# Designing a minibinder for a LAGLIDADG homing endonuclease

The target is a homing endonuclease LAGLIDADG domain-containing protein from Bacteria candidate phyla, possibly just one domain of it.

Target sequence: MDQNKNWIKLIPIDIGHYLAGFADGEGSFNISMRKRESGLGWQLDPSFNVSQKDRTILALFKRYLGCGTLRQRKDGVTYYEVRDTSSLHNVVIPFFKRFQLLSASKKRNFSIFRRIIESMYRNEHSSYDGLKKILELREVLNEGKGRKRKYTISDLKHQRGILRDYTPNPLLSIERRGKI

Starting binder sequence: SNKESLKNFEELSDELFEVIEKGGSVEEIIEVAKKAKNKSVAEDLGEILAFVFPKKRELKEEIEKIKD

Computed backbone of the complex, before any changes:
Amino acid sequence: MDQNKNWIKLIPIDIGHYLAGFADGEGSFNISMRKRESGLGWQLDPSFNVSQKDRTILALFKRYLGCGTLRQRKDGVTYYEVRDTSSLHNVVIPFFKRFQLLSASKKRNFSIFRRIIESMYRNEHSSYDGLKKILELREVLNEGKGRKRKYTISDLKHQRGILRDYTPNPLLSIERRGKI
Amino acid sequence: SNKESLKNFEELSDELFEVIEKGGSVEEIIEVAKKAKNKSVAEDLGEILAFVFPKKRELKEEIEKIKD
Repeated sequence: MDQNKNWIKLIPIDIGHYLAGFADGEGSFNISMRKRESGLGWQLDPSFNVSQKDRTILALFKRYLGCGTLRQRKDGVTYYEVRDTSSLHNVVIPFFKRFQLLSASKKRNFSIFRRIIESMYRNEHSSYDGLKKILELREVLNEGKGRKRKYTISDLKHQRGILRDYTPNPLLSIERRGKI
Repeated sequence: SNKESLKNFEELSDELFEVIEKGGSVEEIIEVAKKAKNKSVAEDLGEILAFVFPKKRELKEEIEKIKD
């Protein structure tokens, strides 16, 4: 999968910067978190996406990045999305290293996202300590905001604390009642 | 539906790019555009062609009229 960046030099420079400029305004780097039945009990689902009603621009992302899919919400908003760690690591990240985002917030979020993806690509999230470090980065990704977050690092730490310090403690149930 | 239109557009834009990259003929480009399920998809394919292959931008109008 290592194209050694030859593919990126085939992207016309004006198109590469055009797409980066569009992502600077309309792009988003996200890490969602959901429960799973195995491993440490948590699944991380990374994504890069760009939302736009005009699907022609989104087809350019797909063409020149060579990955991703076009999807549509019921309200008519179309988006380009890359969700697999391999494509995020080998395509999306090198693309934005070559064709840089310019806004301070997007540059910061890209930097944090890159560190998370590099760690996931090395499978470091398979250990508790590795997963914890990734969720610490996630806490500051998009300034801790973005779409509604059902789970956070607190849920990981709470689970670990129960296993280590088992005692009957009614206060532990308060967090579960409020925010599952 | 809008989801069917998007899927049709996505598949045809992929085909259009492949035809252009292979140095495909005007006839091959037109055959891709004929698969558009509606005029909106054909118009969007024409916009892509005019943007990425400006030496062939005159085909945009021909492509857009396939569904007239």

All structures and binding outcomes here are computed predictions, and none has been measured.

## L6F and D14Q

Problem: Do L6F and D14Q sacrifice predicted binding strength?

Solution: Yes, a great deal, and the mutant cannot be placed reliably on the target. In the starting binder, Leu6 nestles against target Arg55, Leu70, Arg71 and Thr78, while Asp14 forms a salt bridge with target Lys62. Phenylalanine may fit poorly, and glutamine lacks the charge for that bridge.

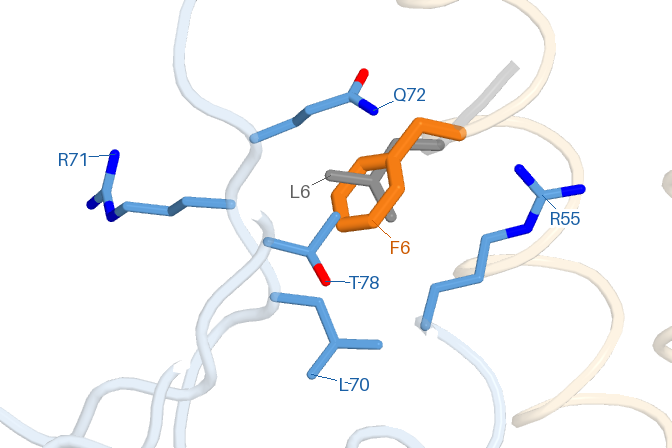
L6F beside target Arg55, Leu70, Arg71 and Thr78, with the old side chain gray, the new one orange and the target blue. These views use one predicted model apiece and draw its polar contacts as dashes; the text goes by what most predictions agree on, which may be fewer bonds.

## K3R and E10L

Problem: Do K3R and E10L bring about stronger predicted binding than the starting design has?

Solution: No, it weakens sharply, with no dependable pose. Binder Lys3 only grazes target Gln72, but Glu10 pairs with target Lys62 and hydrogen-bonds to the backbone of target Leu70. Leucine can do neither, making E10L the likelier cause.

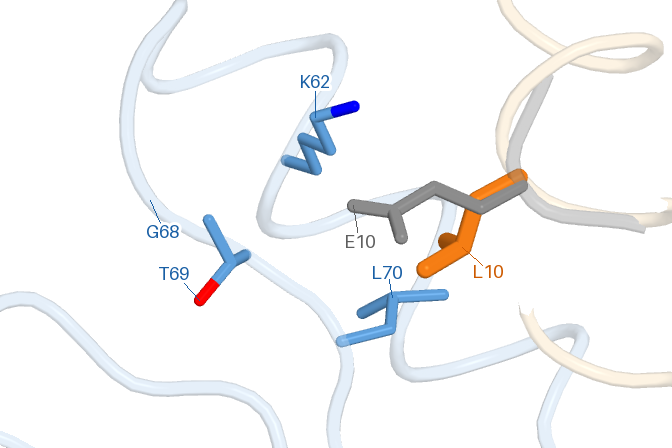
E10L, overlaid on the earlier pose, near target Lys62 and Leu70.

## N2E, E10D and F51M

Problem: Is the version with N2E, E10D and F51M a better predicted binder than the starting design?

Solution: Yes, and it becomes the best design so far. The shorter Asp10 gives up the backbone hydrogen bond but still pairs with target Lys62 and touches Leu70. Met51 meets target Ile57, whereas Phe51 lay against Ile15 and Leu60. Glu2 only brushes the target. Binder Glu47 and Val52 gain contact with target Thr56 and Leu60, respectively. No single mutation can take the credit.

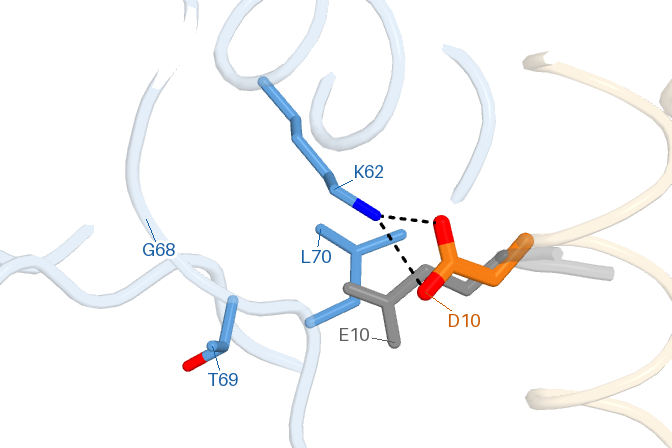
E10D near target Lys62 and Leu70.

## S13R, E21K and E47W

Problem: What do S13R, E21K and E47W do to predicted affinity?

Solution: They lower it greatly, leaving no trustworthy pose. Binder Glu21 pairs with target Arg63, which a lysine would probably repel. Arginine and tryptophan also add bulk where Ser13 skims target Ala59 and Glu47 rests against target Thr56.

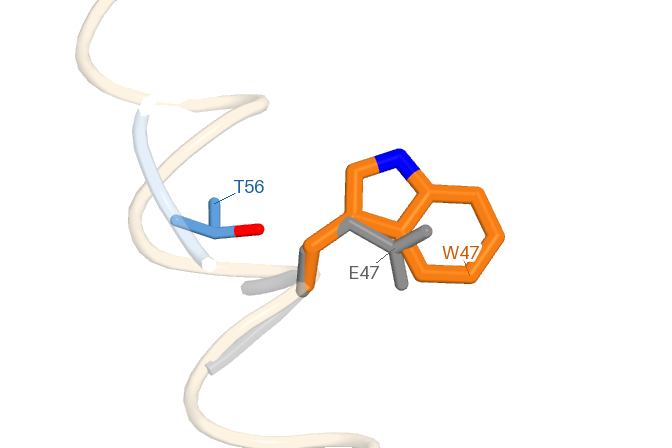
E47W, overlaid on the earlier pose, near target Thr56.

## L6Y, F9Q and E21D

Problem: Is the mutant with L6Y, F9Q and E21D expected to bind less or more avidly than the best design so far?

Solution: Far less avidly, and its placement is uncertain. Binder Phe9 covers target Arg55, Thr56, Ala59 and Leu70, a surface that polar glutamine probably suits less well. Tyrosine again puts a ring in place of Leu6, and Asp21 may fall short of target Arg63.

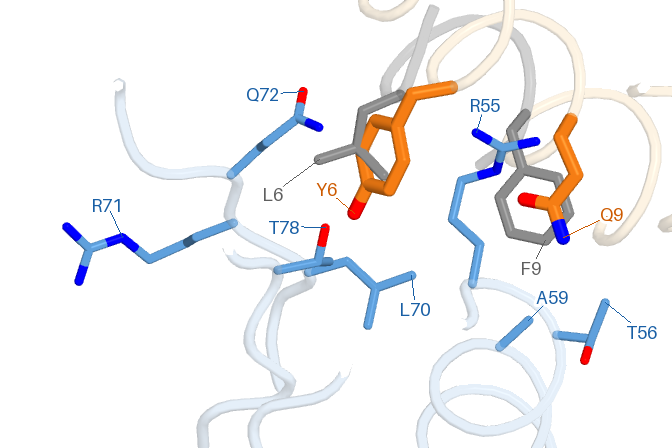
L6Y and F9Q near target Arg55, Ala59, Leu70 and Thr78.

## F9K, E21D and V52I

Problem: Do F9K, E21D and V52I sacrifice predicted binding strength?

Solution: Yes, heavily, and no convincing pose emerges. Lysine replaces the binder's Phe9 ring with a positive charge near target Arg55. The acid facing target Arg63 is again shortened, and isoleucine enlarges Val52, which sits against target Ile15 and Leu60. Any of these could contribute.

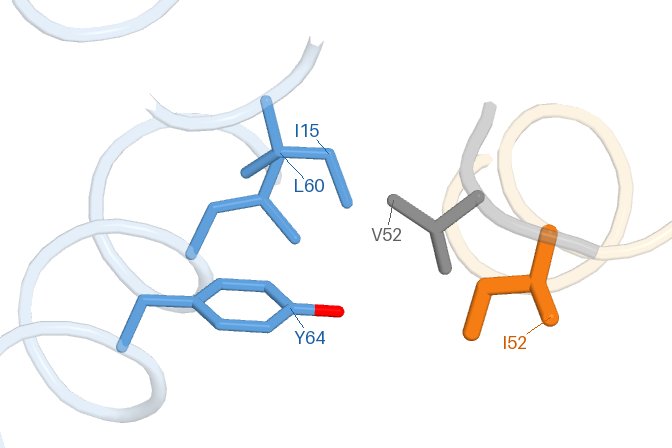
V52I, overlaid on the earlier pose, near target Ile15, Leu60 and Tyr64.

## F9K, E47H and M51L

Problem: Do F9K, E47H and M51L bring about stronger predicted binding than the best design so far has?

Solution: No, it is much weaker, with no reliable pose. E47H and M51L alter the side chains touching target Thr56 and Ile57. Each mutant lacking Phe9 fares badly, which suggests the ring matters, although it is never changed alone.

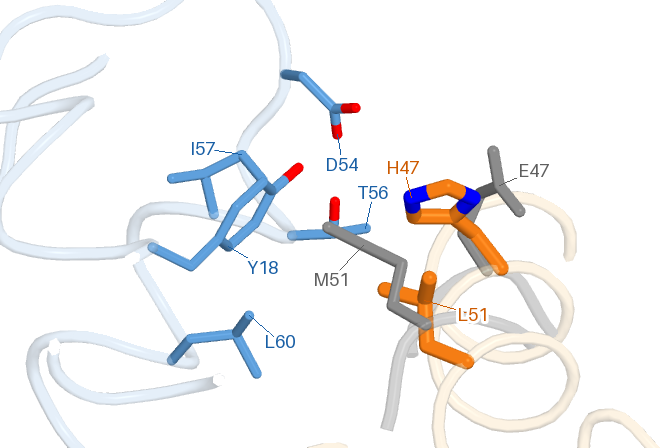
M51L and E47H, overlaid on the earlier pose, near target Thr56, Ile57 and Leu60.

## E18D and E62K

Problem: Is the version with E18D and E62K a better predicted binder than the best design so far?

Solution: Yes, and both mutations are carried forward. Binder Glu18 hardly reaches target Arg63, but Asp18 forms a salt bridge with it. Binder Asp14 also switches from target Lys62 to Arg63, joining Glu21 there. This acidic cluster plausibly explains the gain. Binder position 62, in helix 4, makes no lasting target contact either way, though an indirect effect is possible.

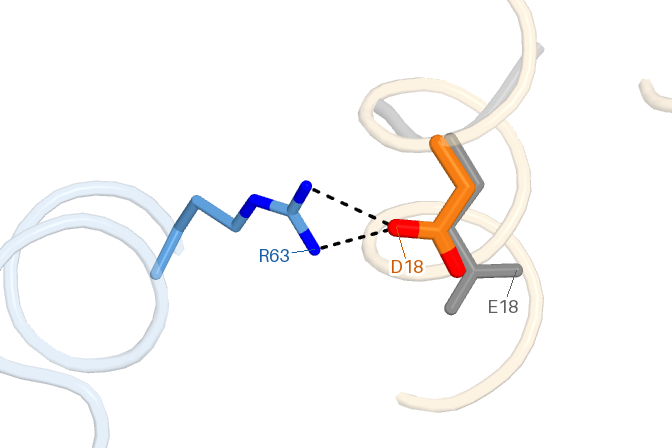
E18D beside target Arg63.

## E2R, D10G and F17R

Problem: What do E2R, D10G and F17R do to predicted affinity?

Solution: They lower it steeply, and the pose becomes unreliable. Glycine removes the binder's partner for target Lys62 and may loosen helix 1. Binder Phe17 lies against target Leu60, Arg63 and Tyr64, so arginine there would bring like charges together. Glu2 has only glancing contacts to lose.

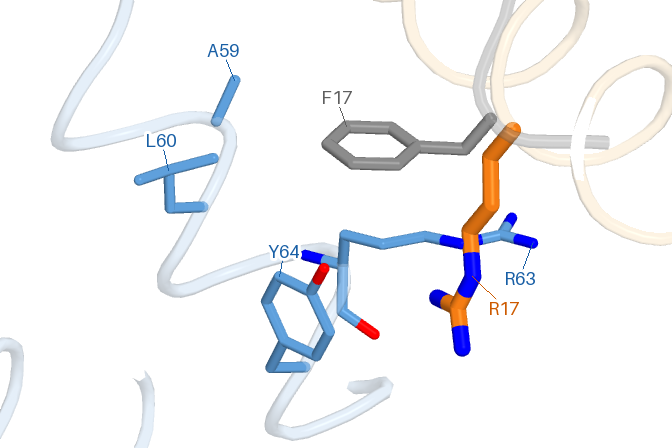
F17R, overlaid on the earlier pose, near target Leu60, Arg63 and Tyr64.

## F17D, D18R and I48Q

Problem: Is the mutant with F17D, D18R and I48Q expected to bind less or more avidly than the best design so far?

Solution: Much less avidly, without a credible pose. Asp17 offers target Arg63 an acid but loses the ring's broad nonpolar surface. D18R turns a salt bridge with that arginine into likely repulsion, and I48Q makes the contact with target Thr56 polar.

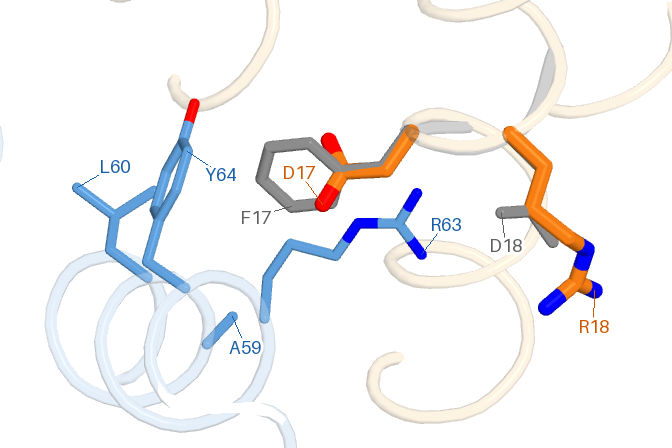
F17D and D18R, overlaid on the earlier pose, near target Leu60, Arg63 and Tyr64.

## D10E, S40T and V41Q

Problem: Do D10E, S40T and V41Q sacrifice predicted binding strength?

Solution: Yes, plainly. Binder Glu10 regains its hydrogen bond to the target's Leu70 backbone but, unlike in the starting design, misses Lys62. Thr40 loses the hydrogen bond that Ser40 makes with target Arg55, and binder Ser5 loses its own. Position 41 still only grazes Arg55. Binder Glu47 also approaches the like-charged target Asp54. These polar changes together probably explain the decline.

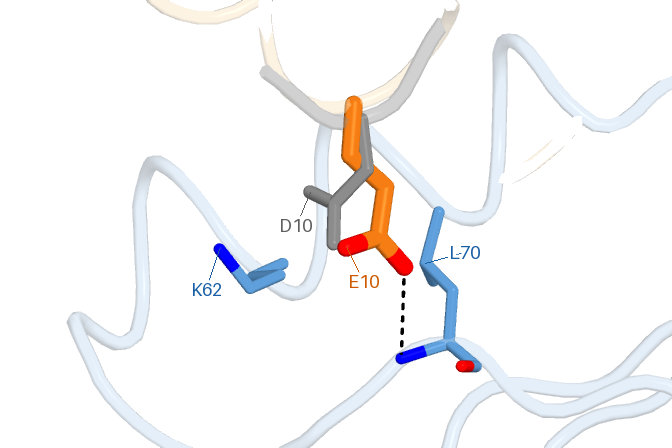
D10E near target Lys62 and Leu70.

## D10S, E21D and I48S

Problem: Do D10S, E21D and I48S bring about stronger predicted binding than the best design so far has?

Solution: No, it falls a long way, and the binder has no well-defined placement. Serine cannot replace Asp10's salt bridge with target Lys62, and it offers target Thr56 less surface than Ile48 does. E21D again accompanies a large loss, but its own share is unknown.

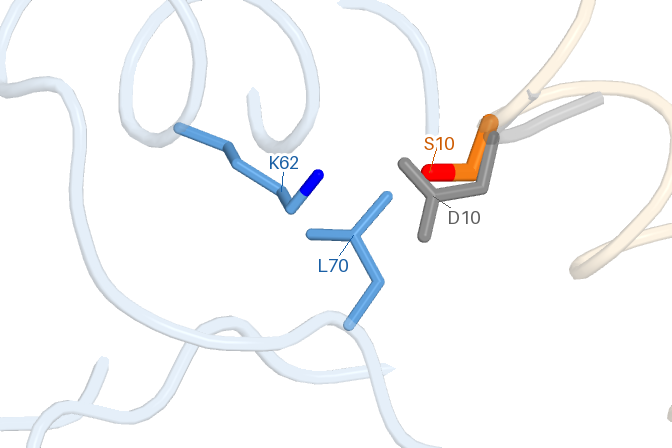
D10S, overlaid on the earlier pose, near target Lys62 and Leu70.

## S13N, F17T and E47K

Problem: Is the version with S13N, F17T and E47K a better predicted binder than the best design so far?

Solution: No, it is a far poorer one, with no dependable pose. Threonine is probably too small to cover target Leu60, Arg63 and Tyr64 as Phe17 does. Asn13 adds bulk near target Ala59, and Lys47 reverses the charge beside target Thr56.

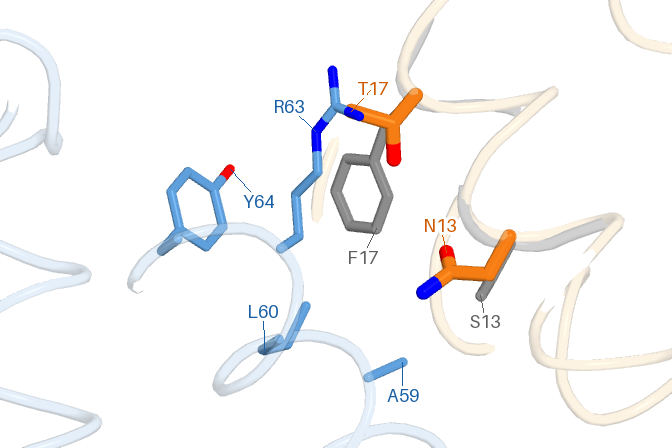
F17T and S13N, overlaid on the earlier pose, near target Ala59, Leu60, Arg63 and Tyr64.

## L6V, D14E and D18K

Problem: What do L6V, D14E and D18K do to predicted affinity?

Solution: They lower it greatly. Binder Val6 still touches target Leu70 and Thr78, trading Arg71 for Gln72. Neither Glu14 nor Lys18 keeps its salt bridge with target Arg63, and binder Phe17 loses target Tyr64. A new backbone hydrogen bond between binder Lys3 and target Gln72 does not compensate. The broken acidic cluster seems the main cause.

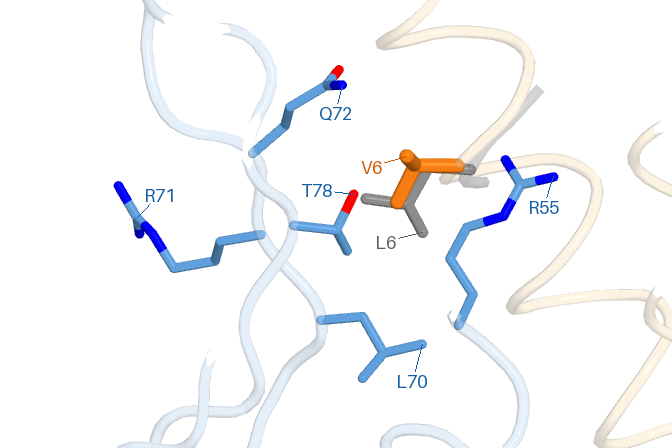
L6V near target Leu70, Arg71, Gln72 and Thr78.

## I20V, N38D and K56H

Problem: Is the mutant with I20V, N38D and K56H expected to bind less or more avidly than the best design so far?

Solution: More avidly, so these mutations are kept. Binder position 20 lies in helix 1, and positions 38 and 56 lie in loops. None holds a steady target contact before or after. Binder Leu6 regains contact with target Arg55, but the contacts do not explain how the mutations help.

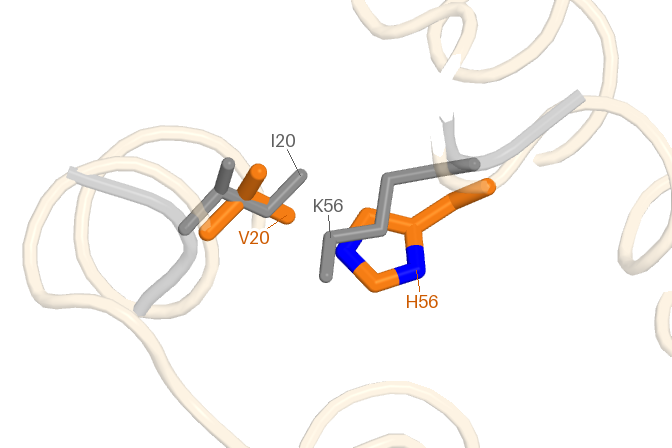
I20V and K56H, with no target residue close enough to draw.

## What this target wants from a binder

The best design overall carries N2E, E10D, E18D, I20V, N38D, F51M, K56H and E62K. It has a confidently modelled interface and is predicted to bind far better than the starting design.

Final binder sequence: SEKESLKNFDELSDELFDVVEKGGSVEEIIEVAKKAKDKSVAEDLGEILAMVFPKHRELKEKIEKIKD

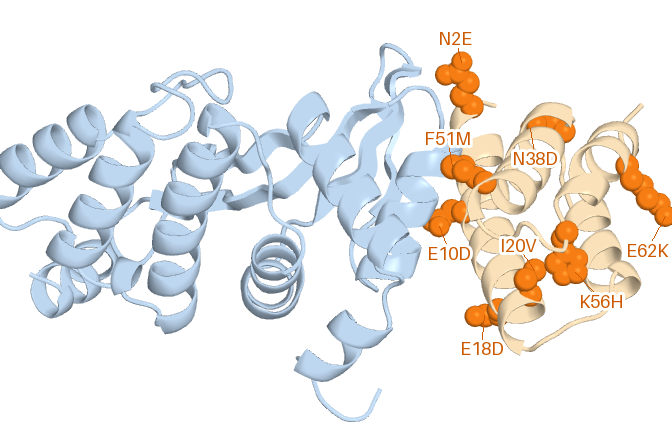
The final complex, with the target pale blue, the binder pale orange and side chains that differ from the start as orange spheres.

The predictions favor acids facing the target's positive charges. In binder helix 1, Asp10 pairs with target Lys62, while Asp14, Asp18 and Glu21 gather around target Arg63. Target Arg55 takes a salt bridge from binder Asp44 and hydrogen bonds from Ser5 and Ser40.

They also favor well-fitted nonpolar side chains. Binder Leu6 and Phe9 cover the area around target Arg55 and Leu70, and Phe17 lies against target Leu60, Arg63 and Tyr64. In binder helix 3, Ile48 meets target Thr56, while Met51 and Val52 cover the patch of target Ile15, Ile57 and Leu60.

The predictions weigh against positive charges facing target Arg63, an uncharged binder position 10, polar replacements for Phe9, Phe17 or Ile48, and rings at position 6. Even swapping aspartate and glutamate deserves care, since length appears to affect which salt bridges form. Every mutant combines several mutations, so these preferences remain inferences.